The target was a bacterial dinitrogenase iron-molybdenum cofactor biosynthesis protein, possibly a single domain of it, and the binder was a 70-residue minibinder.

Target sequence: MIRIACATDDDVHFYHGHFGDAPYYLIYEMEEDGRYSVAERIENTAPEERMHGDPEKAKGIMEIMKKEFVDVLINIQFGPNIKRIRKNFVPVLSNIKEIEPALNHLANRMGEIKEELKNQEKKIIILP
Starting binder sequence: MLFSREELRRLFRQAFEQFFNDNPDLSREGKEEGAYDLAKELIAEYPGRINISLAVRVIHSVLAELFAAQ

Folding the sequences together gives this model.
């Protein structure tokens, strides 16, 4: 089982901006056979008083994801913090805008994700 | 086969108390970070036995209690 954080503002599509700037996240749990469900909804409470692109906001989101035992981050873009992300999480860059269609594709990549989770610096996975 | 809330509480509290006792000079932030690292290791030792959403809530509660006792 892996935990996947999907950046969003409407529960259906990935967030249109950078992963760290989304108003909230859906945490999906995906089983070894590719079945998945929503386990949590996490508000973006990282330092809101800070401005866009703030490194402190990016660190706050990464701490939240670590405390939620997230394995995979997925969005249509990640921005300049990708290097920090790759140290702790497998980043999935999706060309598919809809969350559940993208997760259906990701379900075929479970072996690749599990292998990357073993690496100290994770490779980016691109969907489809 | 899932651990109950009380079983998870005992699992995490025992591990965190040991870790804090072994590392008294860590900052509160360092203790918290190490506790979550230790919790991740513990979860991996019991595949299929731990509801992760429940574990997140239990860990938060246990850490709040341990920090309040210091």
């Amino acid at each position: 089982m892996i935990r996947i954080a999907c950046a969003t503002d409407d529960d259906v599509h990935f967030y249109h901006g950078h992963f760290g700037d989304a108003p909230y996240y859906l945490i999906y749990e995906m089983e070894e056979d590719g079945r998945y469900s929503v386990a949590e909804r996490i508000e973006n409470t990282a330092p809101e008083e800070r401005m866009h692109g703030d490194p402190e906001k990016a660190k706050g989101i990464m701490e939240i994801m670590k405390k939620e035992f997230v394995d995979v981050l997925i969005n249509i873009q990640f921005g300049p913090n990708i290097k920090r992300i790759r140290k702790n999480f497998v980043p999935v860059l999706s060309n598919i805008k809809e969350i559940e269609p993208a997760l259906n594709h990701l379900a075929n990549r479970m072996g690749e994700i599990k292998e990357e989770l073993k690496n100290q610096e994770k490779k980016i996975i691109i969907l489809p | 086969m899932l651990f109950s809330r009380e079983e998870l509480r005992r699992l995490f509290r025992q591990a965190f108390e040991q870790f804090f006792n072994d590392n008294p000079d860590l900052s509160r932030e360092g203790k918290e970070e190490g506790a979550y690292d230790l919790a991740k290791e513990l979860i991996a030792e019991y595949p299929g036995r731990i509801n992760i959403s429940l574990a997140v809530r239990v860990i938060h509660s246990v850490l709040a209690e341990l920090f309040a006792a210091q």

Every structure and every verdict on binding below was computed from predicted models; nothing was measured in the laboratory.

The first trial combined three binder swaps, E32->L and Y36->F in helix 2 with R57->N in helix 3. Together they were expected to hurt badly, and the starting design remained the incumbent. In that design, binder E32 lay against target K67 and formed a salt bridge with it, Y36 packed on target K67 and F69, and R57 made a salt bridge with target E40. The variant could not be placed on the target with confidence, so its new contacts are unknown. A likely reason is charge: leucine and asparagine cannot form the salt bridges that E32 and R57 had made. Y36->F removed only a hydroxyl, and its share of the loss cannot be separated.

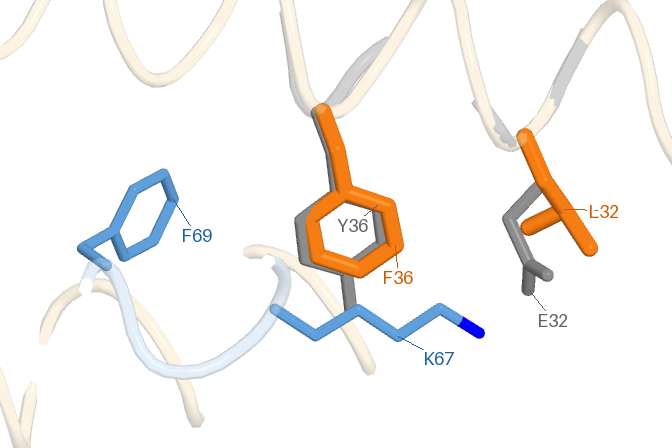
Binder swaps Y36->F and E32->L, with the old side chains in gray, the new ones in orange and target residues K67 and F69 in blue, the variant being laid onto the earlier design's pose. The close-ups each come from a single predicted structure, whose polar contacts are dashed; the discussion ignores those that don't recur across predictions.

The second trial made the swaps Y36->K and K40->V in helix 2 and V56->Y in helix 3. Predicted binding was sharply reduced, and the incumbent stood. Y36 had packed on target K67 and F69, K40 on F69, and V56 on target E68 and F69. No trustworthy placement survived the three changes. One plausible contributor was the lysine at 36, which put a positive charge where the tyrosine had rested against positively charged K67. Tyrosine at 56 was also much larger than the valine it replaced, but the trial does not show which swap mattered most.

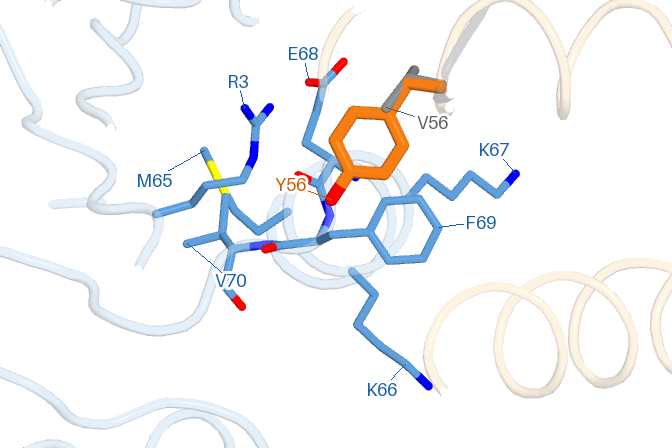
Binder swap V56->Y, laid onto the earlier design's pose, with target residues R3, M65, K66, K67, E68, F69 and V70.

The third trial paired E33->D with E41->A, both in helix 2. Predicted binding was improved, and this double variant became the incumbent. Before the change, E33 only grazed target K66 and E41 had no lasting contact with the target; afterwards neither new residue held one. The visible gain was at a neighbor, where binder D37 now formed a salt bridge with K66. Aspartate is shorter than glutamate with the same charge, so the swap at 33 may have eased room for that pairing, though this is only an inference and E41->A could have contributed.

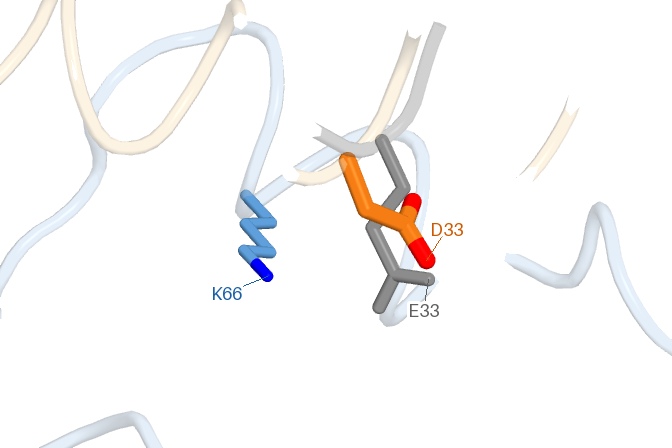
Binder swap E33->D beside target residue K66.

The fourth trial changed E32->P and Y36->I in helix 2 and I52->V in helix 3. The set was expected to hurt severely, so the incumbent was kept. E32 had been paired with target K67, Y36 had covered K67 and F69, and I52 had packed on target R3 and F69. The modelled complex lost its dependable arrangement. Proline is the most suspect of the three, because it disrupts the middle of a helix and also removes the negative charge facing K67. I52->V was a mild trimming of a greasy side chain, and its own effect remains unknown.

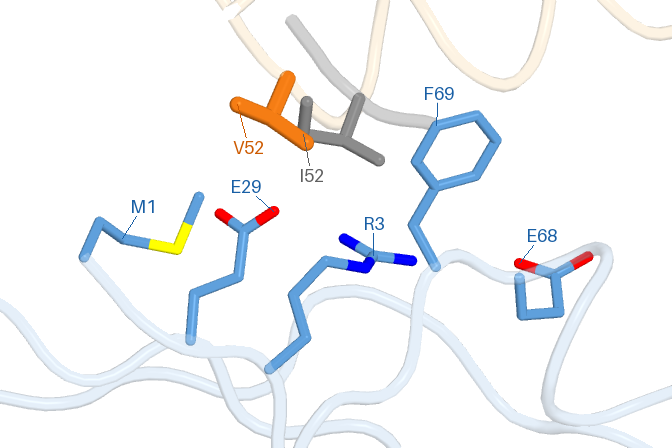
Binder swap I52->V near target residues M1, R3, E29, E68 and F69.

The fifth trial brought K40->R in helix 2 together with S53->G and I59->K in helix 3. Predicted binding fell steeply, leaving the incumbent in place. K40 and I59 had both packed on target F69, while S53 sat against target E40. With the swaps, the binder had no reliable position from which to read new contacts. I59->K offers the simplest explanation, since it placed a charge where an oily side chain had met an aromatic ring. K40->R kept the positive charge, so charge loss cannot explain any harm at that position.

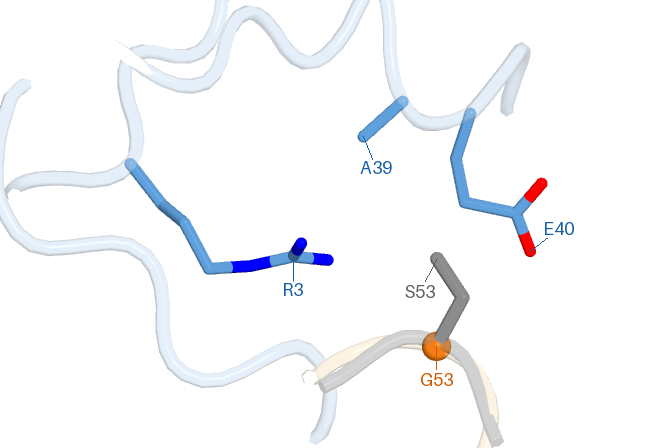
Binder swap S53->G, laid onto the earlier design's pose, with target residues R3, A39 and E40.

The sixth trial introduced E32->L and D37->R in helix 2, plus S53->E and R57->A in helix 3. Predicted binding was greatly reduced, and the incumbent was retained. The old E32 and D37 had made salt bridges with target K67 and K66, S53 had packed on target E40, and R57 had come only marginally close to E40. The variant's pose was too uncertain to interpret. Charge fits the result: D37->R set a positive residue toward a lysine, and S53->E set a negative one toward a glutamate, while E32->L gave up a favorable pairing.

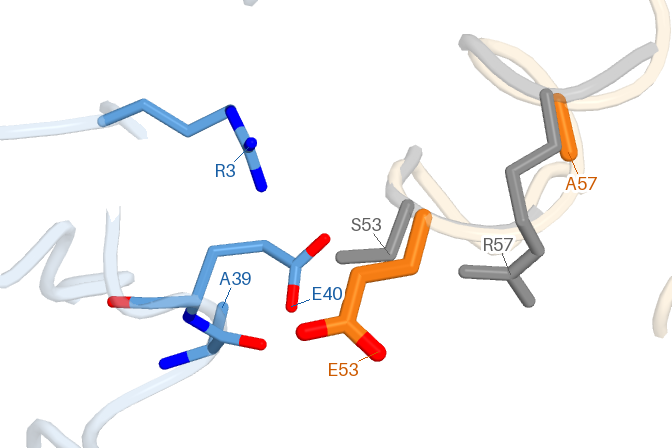
Binder swaps S53->E and R57->A, laid onto the earlier design's pose, with target residues R3, A39 and E40.

The seventh trial joined N21->R in helix 1 to I52->M and L54->R in helix 3. Predicted binding was improved, and the triple variant took over as the incumbent. I52 had packed on target R3 and F69; M52 kept both neighbors and added target M1. Methionine's longer, flexible, nonpolar side chain plausibly suited that wider contact. Positions 21 and 54 had no steady target contact before or after. Elsewhere, binder E29 gained a salt bridge with target K59, and D33 gained both a salt bridge with K66 and a hydrogen bond from its backbone to K66. Credit among the three swaps remains unresolved.

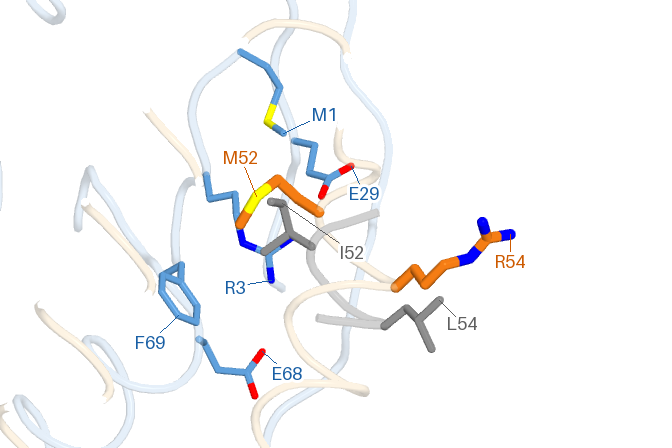
Binder swaps I52->M and L54->R, with target residues M1, R3, E29, E68 and F69.

The eighth trial carried D33->E and L38->A, both in helix 2. Predicted binding was reduced, so the incumbent did not change. D33 had held K66 through a salt bridge and a backbone hydrogen bond; E33 kept the charge but lost both contacts. The E29 salt bridge with K59 disappeared too, along with the packing of Y36 on K66. The extra length of glutamate may have suited this spot less well. L38 had not touched the target steadily, yet a swap to the smaller alanine could still have affected the binder itself, so the loss cannot be assigned to D33->E alone.

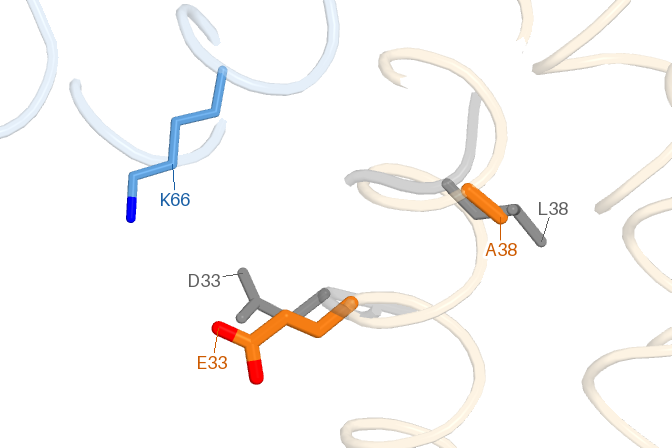
Binder swaps D33->E and L38->A near target residue K66.

The ninth trial assembled D33->E, Y36->F and I43->N in helix 2 with V56->Y in helix 3. The combination was expected to hurt heavily, and the incumbent held. D33 had bonded to K66 as before, Y36 had spanned target K66, K67 and F69, and both I43 and V56 had packed on F69. No dependable pose emerged. Polarity gives one likely reason: asparagine at 43 replaced a hydrophobic side chain that had rested on a phenylalanine. The bulkier Y56 was again part of a failing group, but again not alone.

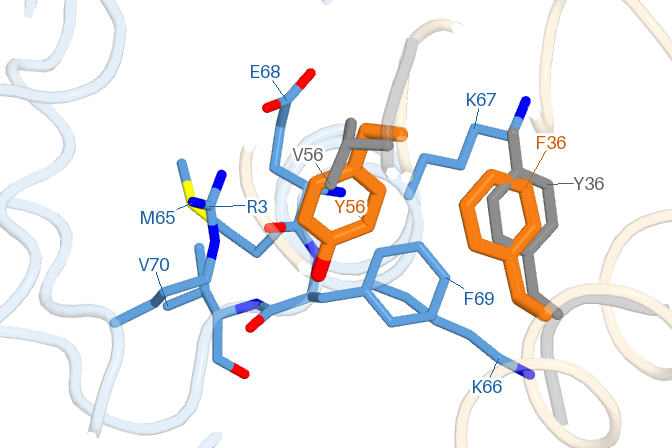
Binder swaps V56->Y and Y36->F, laid onto the earlier design's pose, with target residues R3, M65, K66, K67, E68, F69 and V70.

The tenth trial tested Y36->D and I43->V in helix 2 alongside M52->D in helix 3. Predicted binding was sharply reduced, and the incumbent was carried on. Y36 had covered K66, K67 and F69, I43 had packed on F69, and M52 had reached M1, R3 and F69. The variant yielded no pose worth reading in detail. The likeliest problem was M52->D, which exchanged a nonpolar side chain for a charged one beside M1 and F69. Y36->D also removed an aromatic ring, whereas I43->V was the gentlest change chemically.

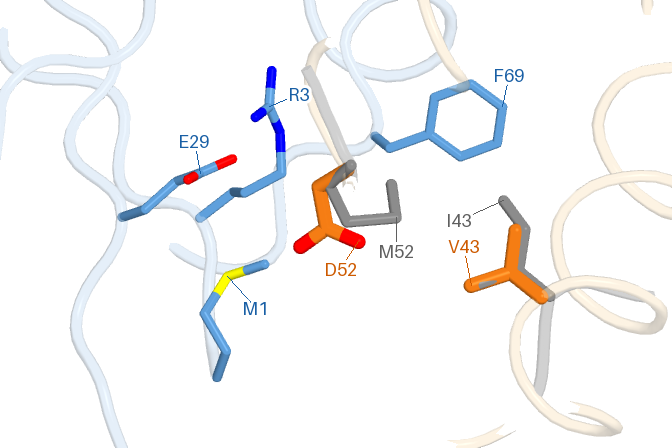
Binder swaps M52->D and I43->V, laid onto the earlier design's pose, with target residues M1, R3, E29 and F69.

The eleventh trial consisted of E32->L in helix 2 and S53->F in helix 3. Predicted binding was reduced, though less drastically than in many earlier losses, and the incumbent survived. Here the complex could still be read. L32 had no lasting target contact, so the packing and salt bridge with K67 were gone. F53 packed on target E40, where S53 had made only slight contact with R3, E29 and A39, and M52 no longer packed on R3. The new aromatic contact evidently did not make up for the losses; the missing charge pair at K67 is a reasonable explanation.

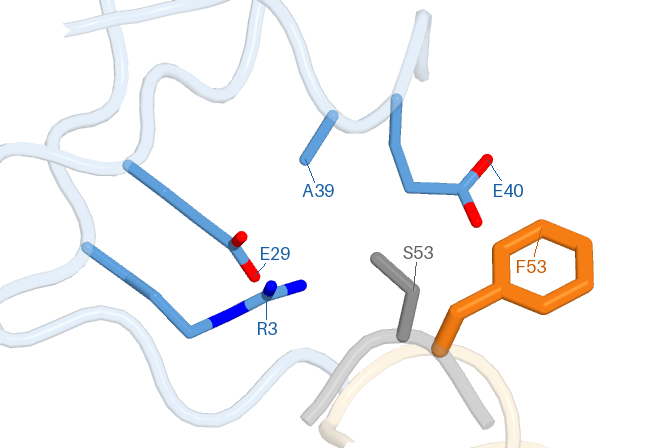
Binder swap S53->F, with target residues R3, E29, A39 and E40.

The twelfth trial applied E32->L, D33->E and K40->D in helix 2 and S53->A in helix 3. Predicted binding dropped drastically, and the incumbent was unchanged. E32 had paired with K67, D33 had bonded to K66 and K40 had packed on F69, while S53 was only a marginal neighbor of R3, E29 and A39. The pose became unreliable. Loss of the negative charge at 32 was again a plausible factor, and K40->D reversed a charge as well, but four simultaneous swaps leave their individual effects open.

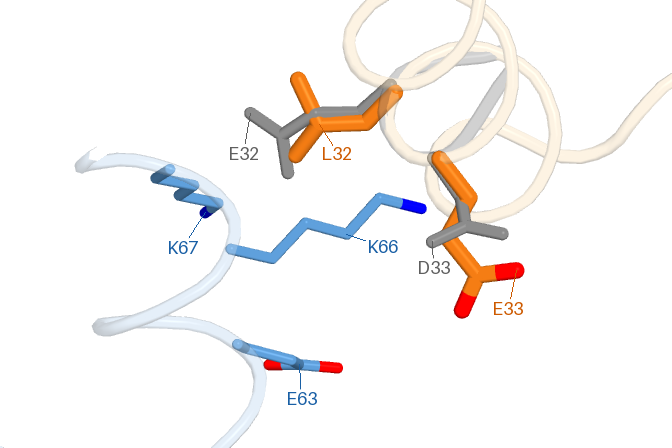
Binder swaps D33->E and E32->L, laid onto the earlier design's pose, with target residues E63, K66 and K67.

The thirteenth trial coupled D37->A in helix 2 with V56->I in helix 3. Predicted binding was essentially unchanged, and the incumbent was kept. A37 lost the salt bridge with K66, and the E29 pairing with K59 and the D33 backbone hydrogen bond also went. Meanwhile I56 packed on both E68 and F69, where V56 had packed on F69 alone. The larger nonpolar side chain may have offset part of the lost polar contact, but the trial cannot prove such a balance.

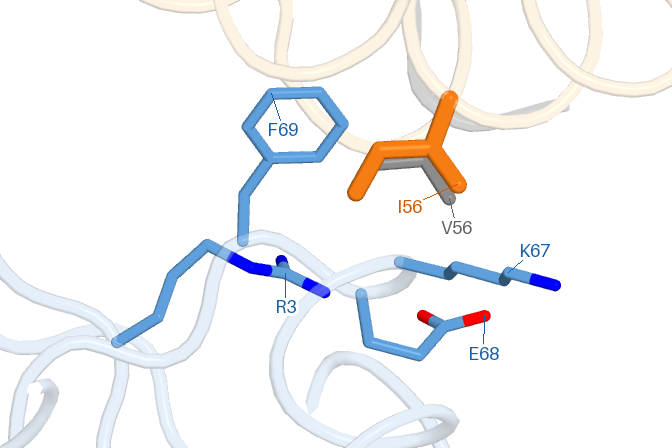
Binder swap V56->I, with target residues R3, K67, E68 and F69.

The fourteenth trial placed three swaps in helix 2: E32->A, K40->Y and I43->Y. They were expected to hurt strongly, and the incumbent remained. E32 had provided the salt bridge with K67, while K40 and I43 had both packed on F69. Nothing certain could be said about the new contacts, because the placement was not dependable. Alanine at 32 removed the charge that had matched K67, which is the clearest chemical loss. Two added tyrosines also brought considerable bulk near F69, with unknown separate effects.

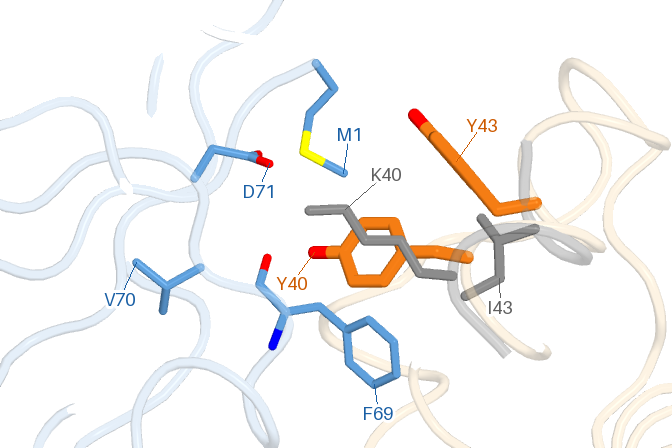
Binder swaps K40->Y and I43->Y, laid onto the earlier design's pose, with target residues M1, F69, V70 and D71.

The fifteenth trial altered Y36->R, D37->Q and K40->Y in helix 2 and R57->H in helix 3. Predicted binding was severely reduced, so the incumbent stayed. Y36 had packed on K66, K67 and F69, D37 had paired with K66, K40 had packed on F69, and R57 had formed a salt bridge with E40. The model gave no secure arrangement for the variant. Repulsion is a fair inference here, since Y36->R added positive charge beside two lysines while D37->Q removed a negative one.

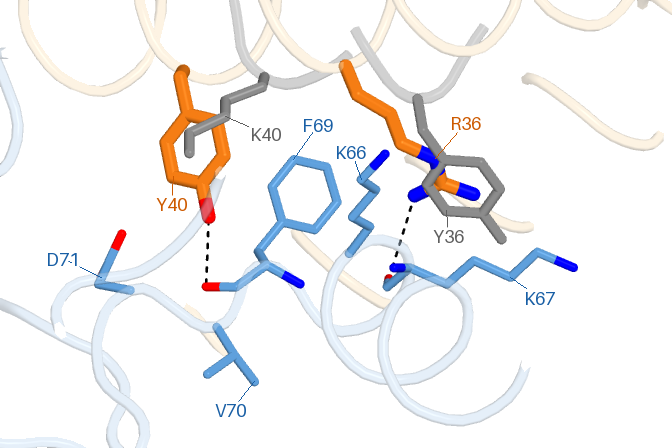
Binder swaps Y36->R and K40->Y, with target residues K66, K67, F69, V70 and D71.

The sixteenth trial rewrote four neighbors in helix 2: E32->Q, D33->A, Y36->D and D37->W. Predicted binding was cut sharply, and the incumbent was preserved. The old residues had supplied salt bridges to K67 from E32 and to K66 from D33 and D37, with Y36 packed across K66, K67 and F69. The changed helix had no confident placement. Three acidic residues facing lysines were lost at once, and the single new aspartate at 36 came at the cost of the aromatic ring, which plausibly explains the fall.

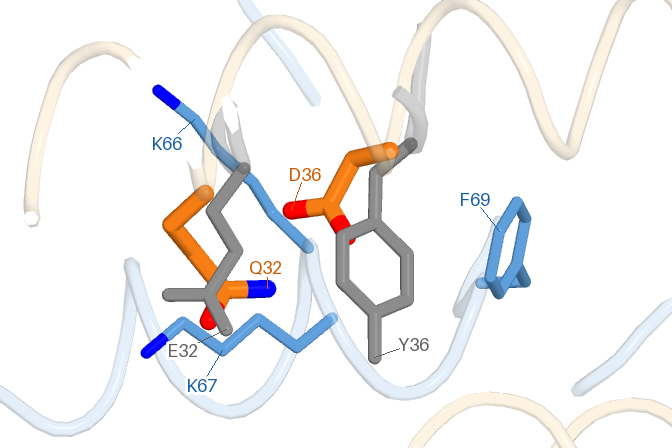
Binder swaps Y36->D and E32->Q, with target residues K66, K67 and F69.

The seventeenth trial united P24->A in a loop with V56->I, S61->Q and E65->D in helix 3. Predicted binding was improved, and this variant became the incumbent. I56 packed on E68 and F69, a broader nonpolar contact than V56 had made with F69 alone. Positions 24, 61 and 65 had no steady target contact before or after. M52 lost its packing on R3, and R57 lost its salt bridge with E40, so the contacts account for the gain only in part. Because V56->I had been neutral alongside D37->A, it cannot be given sole credit here.

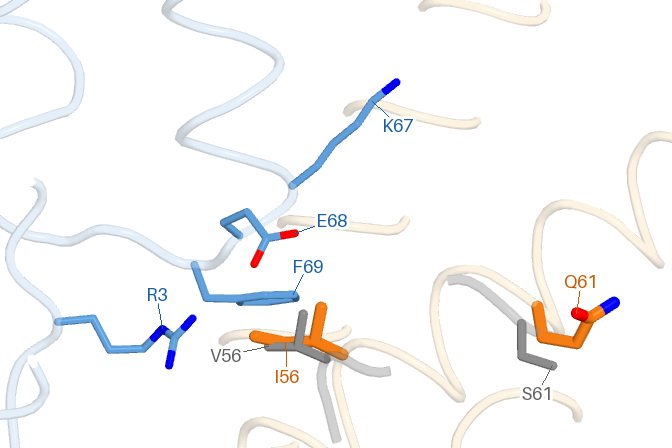
Binder swaps V56->I and S61->Q, with target residues R3, K67, E68 and F69.

That last incumbent was the overall best, with predicted binding far better than that of the starting design.

Final binder sequence: MLFSREELRRLFRQAFEQFFRDNADLSREGKEDGAYDLAKALIAEYPGRINMSRAIRVIHQVLADLFAAQ

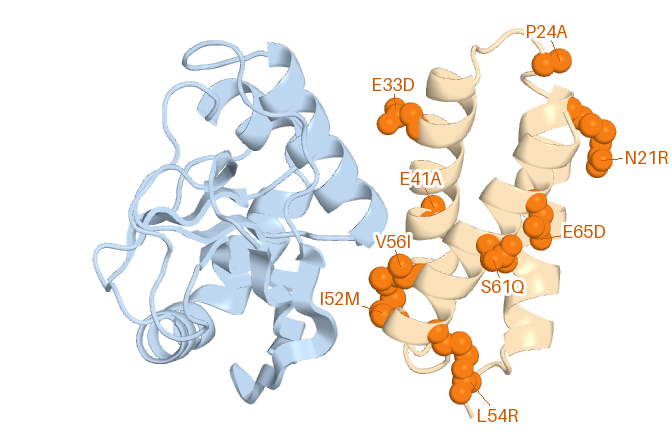
The whole final complex, with the target in pale blue, the binder in pale orange and the side chains that differ from the start shown as orange spheres.

The predictions favored a binder that met two features of this target: a lysine-rich patch and the exposed ring of F69. For the patch, they favored acidic residues on helix 2. In the final model, E29 paired with K59, E32 with K67, and both D33 and D37 with K66. Every neutral replacement tried at 32 belonged to a losing set. At 33, aspartate was favored over glutamate, although always with other swaps present. D37 looked useful but perhaps not essential, since its loss was tolerated alongside V56->I.

Around F69, the predictions favored nonpolar side chains at 43, 52, 56 and 59, with methionine at 52 and isoleucine at 56 in the best design. Polar or charged replacements at 43, 52 and 59 appeared only in losing groups, as did the bulky tyrosine at 56. Tyrosine at 36 bridged the lysines and F69, and no substitute tried there was in a winning set, even phenylalanine. Lysine at 40 also packed on F69 and, in the final model, paired with target D71; none of its replacements succeeded, but none was tested alone.

Near target E40, the advice is looser. Serine at 53 outlasted every alternative, always in mixed trials, while the R57 salt bridge was absent from the best design and so seems dispensable. The safest course the predictions suggest is to keep acids facing the lysines and nonpolar contacts around F69, and to avoid adding positive charge beside K66 and K67 or burying charge against F69.